# Designing an antibody against a Streptomyces ferric uptake regulator family protein

The binder covers a largely helical, arginine-rich surface of the target, along with neighbouring loops. The target is a ferric uptake regulator family protein from Streptomyces, possibly just one domain of it, and the binder is an antibody Fv. All structures and binding effects described here are computed predictions, not experimental results.

Target sequence: MITPPRWGCAEWRRENLLAAISEQGGEWTVGRVKQIYRRWLRRHIYRHTIRLDLARLHRDGHLDRHGDGTPRRFYTLRQEGATS

Starting antibody: VH: EVKLHQSGAELVNPGASVKISCKAPGYDSTDYDIEWVKQRPGHGLEWIGEIDLDDGETNYNEKFKDKATFTADTSSNTAYMQLSSLTSDDSAVYYCAKDDTTYWGQGTTVTVSS VL: DIELTQSPSSMYASLGERVTITCKASQDIDEVLNWFQQKPGKSPKTLIYHADELKDGVPSRFSGSGSGQDYSLIISSLEFEDMGIYYCLQLYSKPGTFGGGTKLELK

Computed backbone of the complex, before any changes:
């Protein structure tokens, strides 16, 4: 049975964010995520929420974090198991 | 390292206004926010609010919404906080911070005379 | 508003000692908690974000732990330069709120 999506729920938000990152690839900054979240949630989303979502996807092994100690932090999809 | 540069100390009369600047030396995107924090001796630290440099949206602590006003000049990567109708309770050190307080400015002391 | 209760409010410790400072939140803050240090006359210096992530350039003797409502900052072997006041900050819910601070002094 398919349950209606719970818009803005942290689990739903992170699952869909990971799906978008997986589909689109490339470099993901807080600003890039903010643009997608505004469309999905149709409301303001604070940057600290986005930073938490990216940090949790990174902690859980889904993303690689880049740009530590620089003005521009971004994430890329972790290509674990991409080795042959 | 990344440092935020704040404007200098202010000595002001009650009832006046003051405008504090906070410049990020980033020179790259405006993809960040600036938080503002008040510190008084014996009163700890208080989060005043934040401004998003990309779209200018603000979020104020309700306690400060009639006291503080945030603006920004994205061409210079500079955020501003204006404090209005100053009283002695506004005498404090004010900090700006970037990216959920990951980086802090040096602080700006505001002293409201008697 | 979420209240953060730091313990102890002040303490004395010897060089080389393991120091633990706690921060208890009035509700679950899902590890959205920062630790920072402030020395007299200086701006704050962030040590740890998201409860357990050490900021680049911070000595490895600092670590953070915790979940839910209960969080700790640990200094594995106290150095002279570690004296100062330590604060926790939650950014889980607006407005952000700070703990009352823990003053750390040498014995």
């Amino acid at each position: 049975m398919i349950t209606p999506p719970r818009w803005g729920c942290a689990e739903w938000r992170r699952e869909n964010l990971l799906a978008a990152i997986s589909e689109q690839g490339g470099e993901w900054t807080v600003g890039r995520v903010k643009q997608i979240y505004r469309r999905w949630l149709r409301r303001h989303i604070y940057r600290h929420t986005i930073r938490l979502d990216l940090a949790r996807l990174h902690r859980d092994g889904h993303l690689d974090r880049h740009g530590d100690g620089t003005p521009r932090r971004f994430y890329t999809l972790r290509q674990e198991g991409a080795t042959s | 390292e990344v440092k935020l540069h704040q404007s200098g100390a202010e000595l002001v009369n009650p009832g006046a206004s003051v405008k504090i600047s906070c410049k990020a030396p980033g020179y790259d995107s405006t993809d960040y926010d600036i938080e503002w924090v008040k510190q008084r001796p014996g009163h700890g630290l208080e989060w005043i609010g934040e401004i998003d440099l990309d779209d200018g949206e603000t979020n104020y602590n309700e306690k400060f919404k009639d006291k503080a006003t945030f603006t920004a000049d994205t061409s210079s990567n500079t955020a501003y906080m204006q404090l209005s109708s100053l009283t002695s309770d506004d005498s404090a050190v004010y900090y700006c911070a970037k990216d959920d307080t990951t980086y802090w400015g040096q602080g700006t002391t505001v002293t409201v005379s008697s | 508003d979420i209240e953060l209760t730091q313990s102890p409010s002040s303490m004395y410790a010897s060089l080389g000692e393991r120091v633990t400072i706690t921060c208890k939140a009035s509700q679950d803050i899902d590890e959205v908690l920062n630790w920072f240090q402030q020395k007299p006359g200086k701006s704050p210096k962030t040590l740890i974000y998201h409860a357990d992530e050490l900021k680049d350039g911070v000595p490895s003797r600092f670590s953070g732990s915790g979940s839910g409502q209960d969080y700790s900052l640990i200094i594995s072997s106290l150095e002279f330069e570690d004296m100062g006041i330590y604060y926790c900050l939650q950014l889980y819910s607006k407005p952000g709120t700070f703990g009352g601070g823990t003053k750390l002094e040498l014995k």

Binder residues are labelled HC (heavy chain) or LC (light chain), and unlabelled residues belong to the target. Numbering is sequential along each chain rather than following an antibody scheme. Each variant is built on and compared with the parent, the best design so far.

## Variant 1

Q: HC Glu57 in CDR-H2 pairs with Arg38 and hydrogen-bonds to His44, LC Glu31 pairs with Arg56, and LC Lys94 contacts Tyr46 and His48. What do HC Glu57Tyr, LC Glu31Ala and LC Lys94Trp do?

A: Together they are predicted to impair binding, and the parent stays. No reliable binding position emerges. Removing two acids that face arginines is a plausible cause.

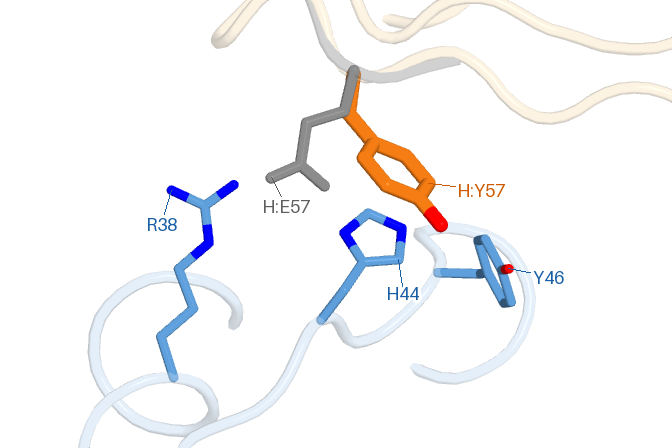
HC Glu57Tyr overlaid on the parent's pose near Arg38, His44 and Tyr46, with the old side chain gray, the new one orange and target residues blue. Here and below, any dashes link polar atoms that lie close in one sampled model; the text goes by what most predictions agree on, which may be fewer bonds.

## Variant 2

Q: HC Asn59 only grazes Tyr46, and HC Tyr103 has no stable target contact. How do HC Asn59Phe and HC Tyr103Leu fare?

A: They are predicted to be tolerated, with no real change, so the parent is kept. Neither new side chain engages the target, which may explain the indifference, although the HC Asp31–Thr29 and HC Glu57–Arg38 links disappear.

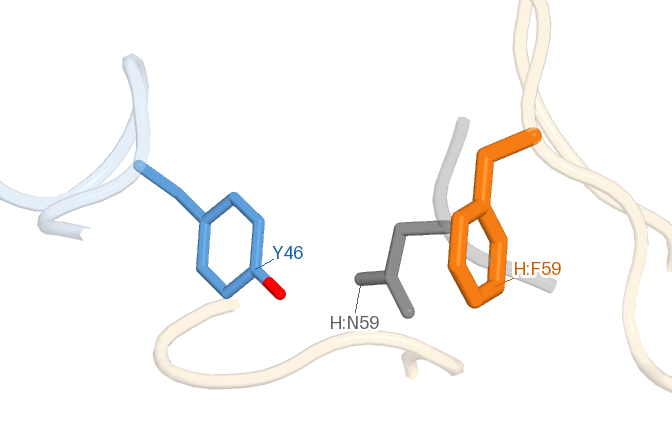
HC Asn59Phe beside Tyr46.

## Variant 3

Q: LC His50 in CDR-L2 brushes Arg51 and Ala55, while the backbone of LC Leu91 hydrogen-bonds to His48. What follows from LC His50Asp and LC Leu91Thr?

A: Predicted affinity decreases, and the edits are dropped. The model cannot place the antibody confidently, leaving the cause unclear. Adding an acid near an arginine is evidently no guarantee.

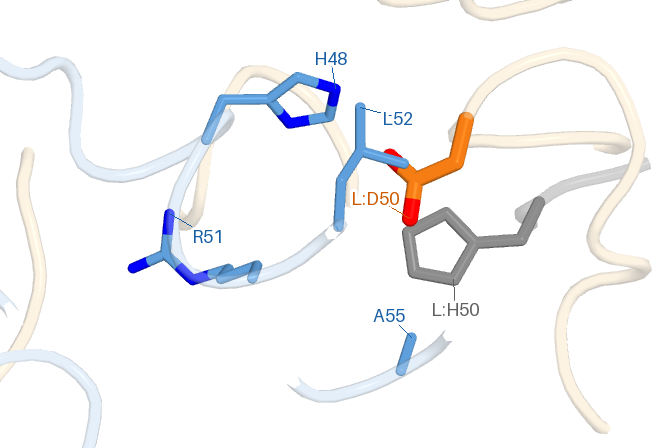
LC His50Asp near His48, Arg51, Leu52 and Ala55.

## Variant 4

Q: HC Asp33 in CDR-H1 rests against Arg47 and pairs with Arg51. LC Leu91 and LC Lys94 both bond to His48. What about HC Asp33Tyr, LC Leu91Gly and LC Lys94Pro?

A: This variant ranks lower and is set aside. HC Tyr33 contacts Arg47, His48 and Arg51, but the light chain loses both bonds to His48. The antibody shifts, and HC Asp31 loses its links to Thr29, Gly31 and Arg47. These losses probably outweigh the new packing.

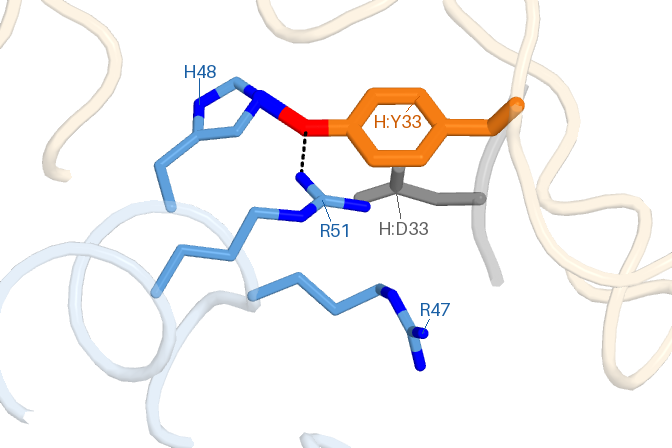
HC Asp33Tyr among Arg47, His48 and Arg51.

## Variant 5

Q: HC Thr102 in CDR-H3 makes no lasting contact with the target. What does HC Thr102Glu do?

A: It is predicted to improve binding, and the variant becomes the parent. The glutamate forms a salt bridge with Arg73, and HC Val2 now lies against Thr70. The longer, negative side chain probably helps by reaching a positive loop residue without sacrificing an existing contact.

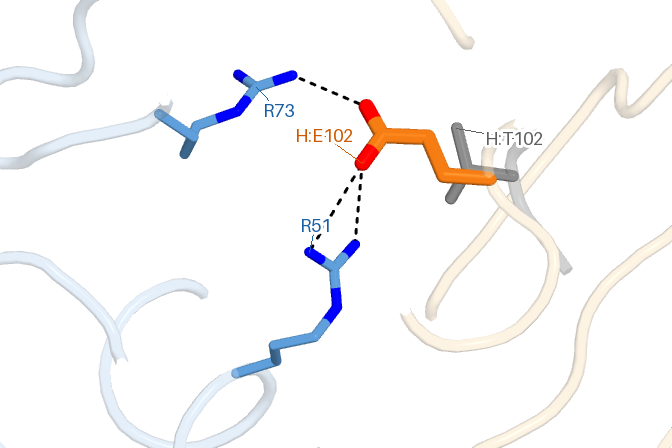
HC Thr102Glu with Arg51 and Arg73.

## Variant 6

Q: In this parent, HC Asp33 only leans on Arg47, HC Leu53 has no stable contact, and LC Val32 skims Leu52. What comes of HC Asp33Asn, HC Leu53Met and LC Val32Thr?

A: Predicted affinity increases, and all three are carried forward. HC Asn33 keeps the Arg47 contact and hydrogen-bonds to Arg51. HC Met53 stays uninvolved, and LC Thr32 grazes His48 and Leu52. A neutral amide may suit a spot where HC Asp99 and HC Asp100 already offer Arg51 negative charge, but no edit is tested alone.

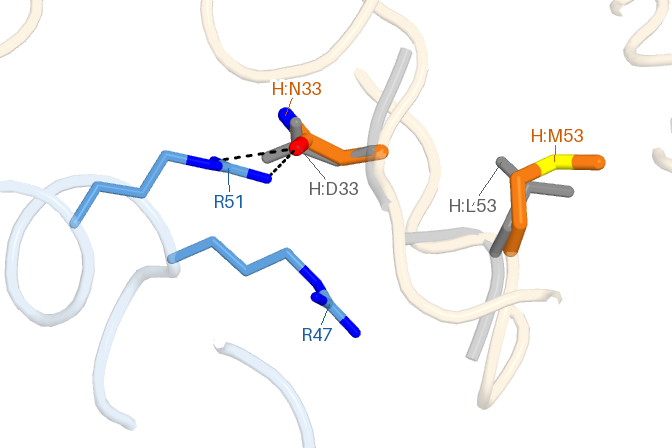
HC Asp33Asn and HC Leu53Met with Arg47 and Arg51.

## Variant 7

Q: HC Tyr27 touches Pro71 and bonds to its backbone. HC Asp31 links to Thr29, the Gly31 backbone and Arg47, and LC Glu31 pairs with Arg56 and Arg59. How do HC Tyr27Leu, HC Asp31Trp and LC Glu31Trp compare?

A: They are predicted to be severely damaging and are discarded. No dependable complex forms in the model. Tryptophan cannot replace either acid's salt bridges, and its bulk may add to the problem.

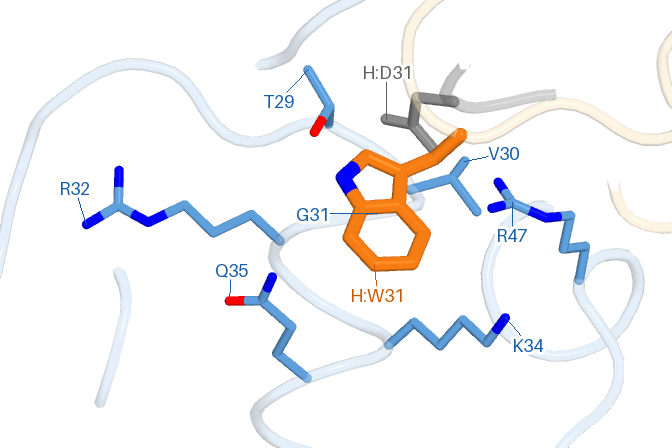
HC Asp31Trp overlaid on the parent's pose near Thr29, Gly31, Lys34 and Arg47.

## Variant 8

Q: HC Tyr27 bonds to the Pro71 backbone, HC Asn33 to Arg51, and the LC Leu91 backbone to His48. What is the effect of HC Tyr27Phe, HC Asn33Glu and LC Leu91Tyr?

A: The combination ranks lower, so the parent stands. HC Glu33 pairs with Arg51 and LC Tyr91 reaches Leu52, but HC Phe27, lacking a hydroxyl, loses the hydrogen bond. HC Asp100 and LC His50 stop packing against Arg51, and LC Tyr49 releases Arg73. The new salt bridge may come at its neighbours' expense.

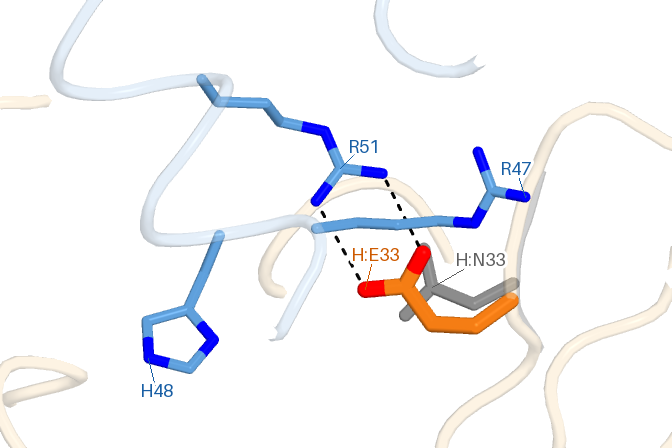
HC Asn33Glu with Arg47, His48 and Arg51.

## Variant 9

Q: HC Asp52 in CDR-H2 forms salt bridges with both Lys34 and Arg47. What happens with HC Asp52Ser?

A: Predicted affinity decreases sharply, and the aspartate is kept. Serine hardly reaches either residue. HC Asp54 picks up Arg47, but apparently cannot stand in for one carboxylate joining two positive groups.

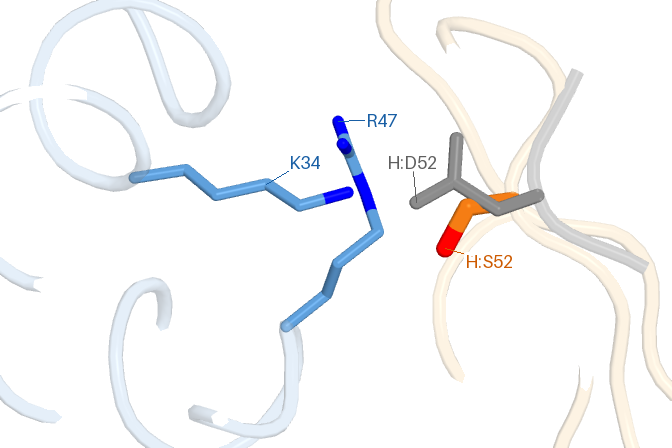
HC Asp52Ser with Lys34 and Arg47.

## Variant 10

Q: HC Asp55 pairs with Lys34 and Arg38, framework residue LC Tyr49 bonds to Arg73, and the LC Leu91 backbone bonds to His48. What do HC Asp55Gly, LC Tyr49Asp and LC Leu91Glu bring?

A: They are predicted to impair binding greatly, and none is retained. The antibody's placement becomes uncertain. Glycine removes two salt bridges, which acids added elsewhere may be unable to replace.

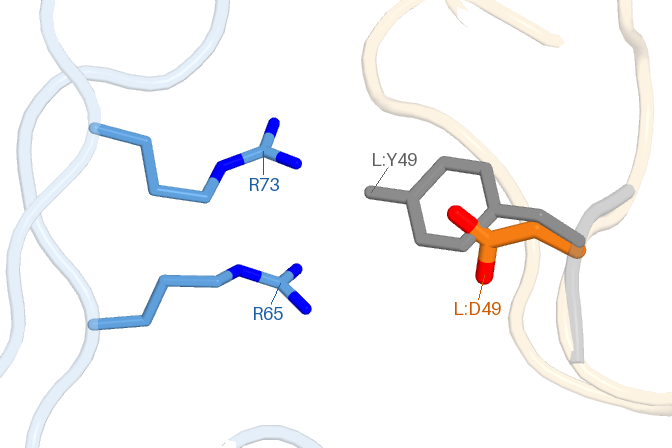
LC Tyr49Asp overlaid on the parent's pose near Arg65 and Arg73.

## Variant 11

Q: HC Asp31 links to Thr29, Gly31 and Arg47, while LC Glu31 pairs with Arg56 and Arg59. How does the design respond to HC Asp31Glu and LC Glu31Tyr?

A: It ranks far lower, leaving the parent in place. HC Glu31 keeps the hydrogen bonds but misses the Arg47 salt bridge, and LC Tyr31 merely rests against Arg59. HC Asp55 also loses Arg38. A few new backbone bonds seem poor compensation, suggesting that an acid's length matters along with its charge.

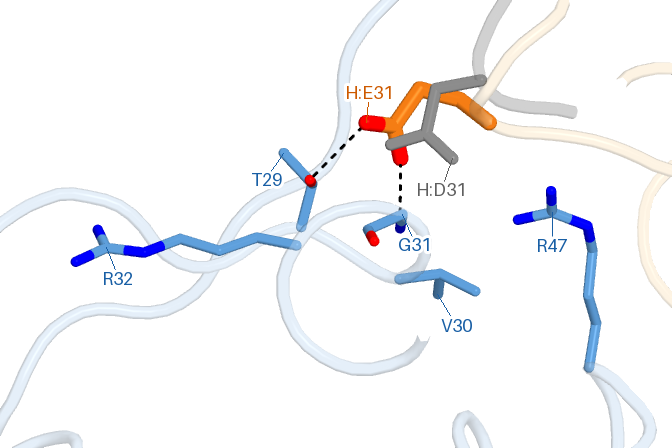
HC Asp31Glu near Thr29, Gly31, Arg32 and Arg47.

## Variant 12

Q: Neither HC Ser29 in CDR-H1 nor LC Ile29 in CDR-L1 contacts the target consistently. What results from HC Ser29Tyr and LC Ile29Val?

A: The pair is predicted to be advantageous and gives the new parent. HC Tyr29 lies against Pro71 and Arg72, while HC Tyr27 stops packing on Pro71. HC Lys98 bonds to the Pro71 backbone, and LC Glu53 pairs with Arg56. A flat ring plausibly suits this loop, though LC Val29, still out of contact, could contribute indirectly.

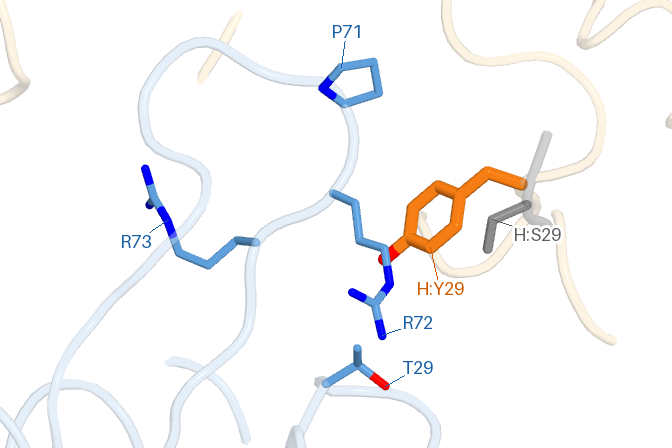
HC Ser29Tyr with Thr29, Pro71, Arg72 and Arg73.

## Variant 13

Q: HC Tyr103 lightly touches Gly69 and Thr70, and LC Glu31 pairs with Arg56. Where do HC Tyr103His and LC Glu31Pro lead?

A: Predicted affinity decreases steeply, and both are rejected. HC His103 makes no stable contact. LC Pro31 sits against Leu52 and Arg56 without a salt bridge, LC His50 and LC Glu53 lose their bonds to Arg56, and HC Glu57 loses Arg38. Stripping Arg56 of its partners is a likely cause.

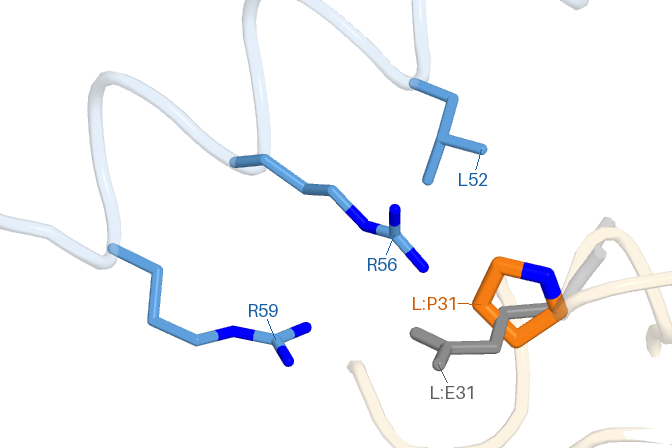
LC Glu31Pro with Leu52, Arg56 and Arg59.

## Variant 14

Q: HC Asp28 has no regular target contact, and LC Tyr92 in CDR-L3 bonds to His48 through its backbone. What do HC Asp28Thr and LC Tyr92Lys change?

A: The variant ranks about level with the parent, which is kept. HC Thr28 remains uninvolved, LC Lys92 only brushes His48, and LC Glu53 loses Arg56. The lost bonds seem dispensable here, as does an acid with no target partner.

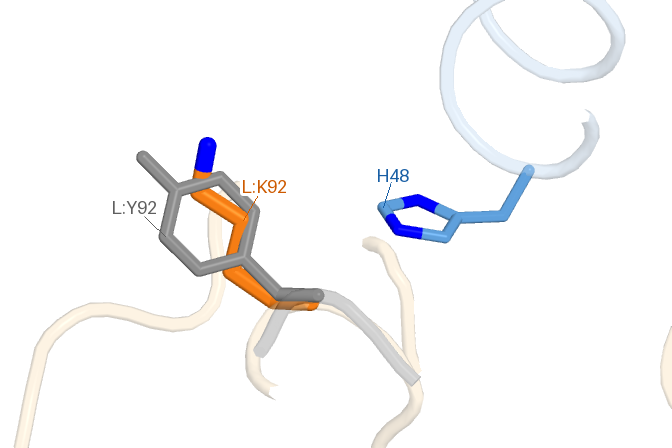
LC Tyr92Lys beside His48.

## Variant 15

Q: HC Asp100 in CDR-H3 pairs with Arg51 and bonds to the His48 backbone, while LC Asp30 grazes Leu52. How do HC Asp100Lys and LC Asp30Trp perform?

A: They are predicted to be highly damaging and go no further. The model finds no convincing way to seat the antibody. Lysine would face Arg51 with a like charge, a probable contributor.

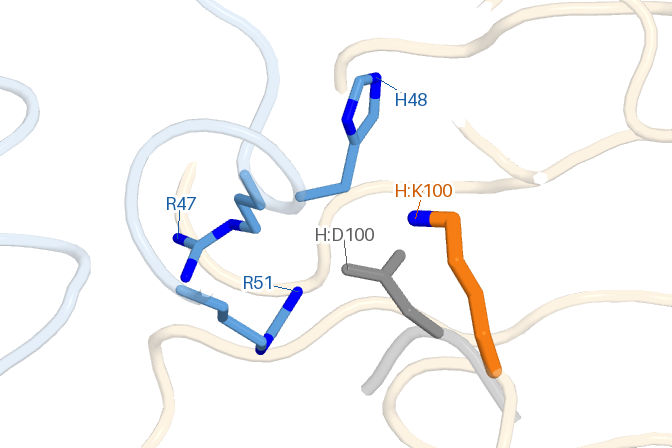
HC Asp100Lys overlaid on the parent's pose near Arg47, His48 and Arg51.

## Variant 16

Q: HC Asp52 still bridges Lys34 and Arg47. What does HC Asp52Asn do?

A: This edit is predicted to impair binding severely, so the parent is unchanged. No trustworthy complex is obtained. Asparagine has nearly the shape of aspartate, so this result and the serine one point to a need for negative charge.

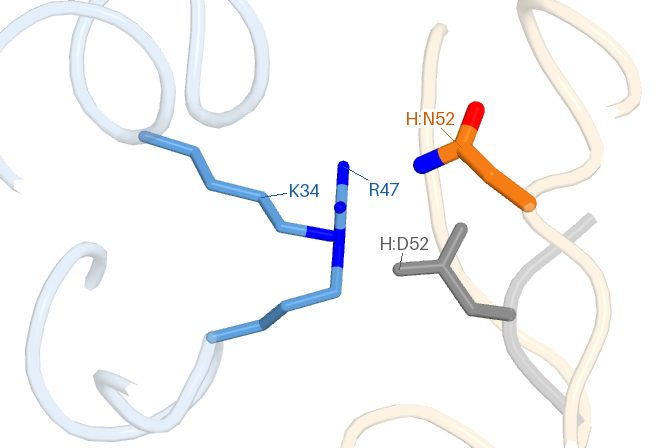
HC Asp52Asn with Lys34 and Arg47.

## Variant 17

Q: LC Thr32 skims His48 and Leu52, and the backbones of LC Leu91 and LC Tyr92 bond to His48. What about LC Thr32Arg, LC Leu91Phe and LC Tyr92Leu?

A: This set ranks much lower and is not adopted. LC Arg32 and LC Phe91 gain contact with Leu52, but LC Leu92 loses its His48 bond. The new arginine lies near Arg14 and Arg56, and LC Lys55 approaches Arg73, so repulsion may outweigh the added packing.

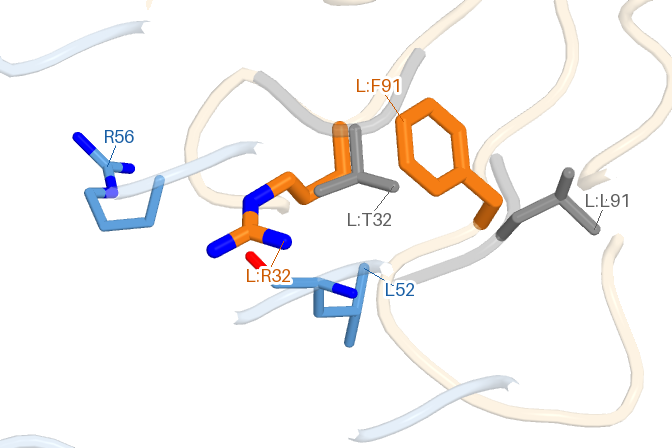
LC Thr32Arg and LC Leu91Phe near Leu52 and Arg56, with the parent overlaid on the new pose.

## Variant 18

Q: HC Asp31 engages Thr29, Gly31 and Arg47, and HC Asp100 engages His48 and Arg51. What is the outcome of HC Asp31Leu and HC Asp100Gly?

A: Predicted affinity decreases heavily, and the parent remains. The antibody has no well-defined position. Neither replacement can form a salt bridge, so two anchors on one target helix are probably lost together.

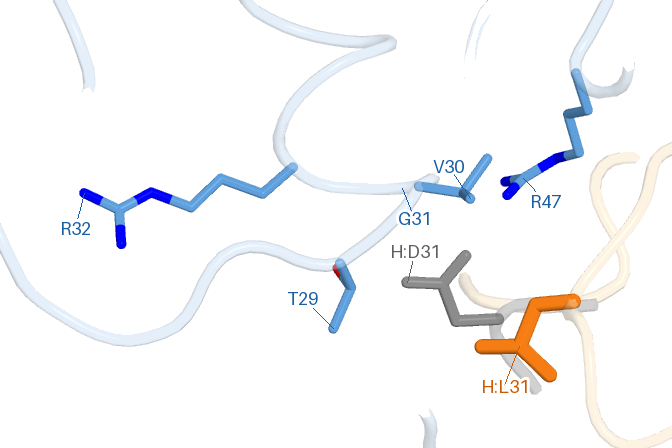
HC Asp31Leu near Thr29, Gly31, Arg32 and Arg47.

## The resulting design

Variant 12 is the best overall, carrying HC Ser29Tyr, HC Asp33Asn, HC Leu53Met, HC Thr102Glu, LC Ile29Val and LC Val32Thr. It ranks far higher than the starting antibody, with moderate confidence in its predicted interface.

Final antibody: VH: EVKLHQSGAELVNPGASVKISCKAPGYDYTDYNIEWVKQRPGHGLEWIGEIDMDDGETNYNEKFKDKATFTADTSSNTAYMQLSSLTSDDSAVYYCAKDDTEYWGQGTTVTVSS VL: DIELTQSPSSMYASLGERVTITCKASQDVDETLNWFQQKPGKSPKTLIYHADELKDGVPSRFSGSGSGQDYSLIISSLEFEDMGIYYCLQLYSKPGTFGGGTKLELK

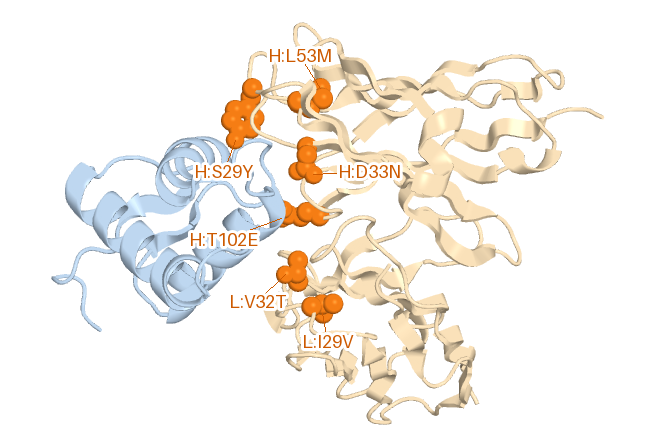
The final complex, with the target pale blue, the binder pale orange and side chains that differ from the start as orange spheres.

## What this target wants from a binder

The predictions favor acids placed precisely against the target's positive groups. The clearest cases, each tested alone, are HC Asp52 between Lys34 and Arg47, and HC Glu102 at Arg73. Combined edits also support HC Asp31 at Arg47, HC Asp55 and HC Glu57 at Arg38, HC Asp100 at Arg51, and LC Glu31 at Arg56. HC Asp99 adds another salt bridge to Arg51 but is untested.

Around these, the predictions favor a small neutral amide at HC position 33 and an aromatic ring at HC position 29 against Pro71 and Arg72, though both arrive with other edits. LC Leu91, whose backbone bonds to His48, is best left alone, as every variant replacing it ranks lower.

The predictions argue against trading paired acids for neutral or bulky side chains, placing positive charge beside Arg51 or Arg56, and adding acids at the cost of established contacts.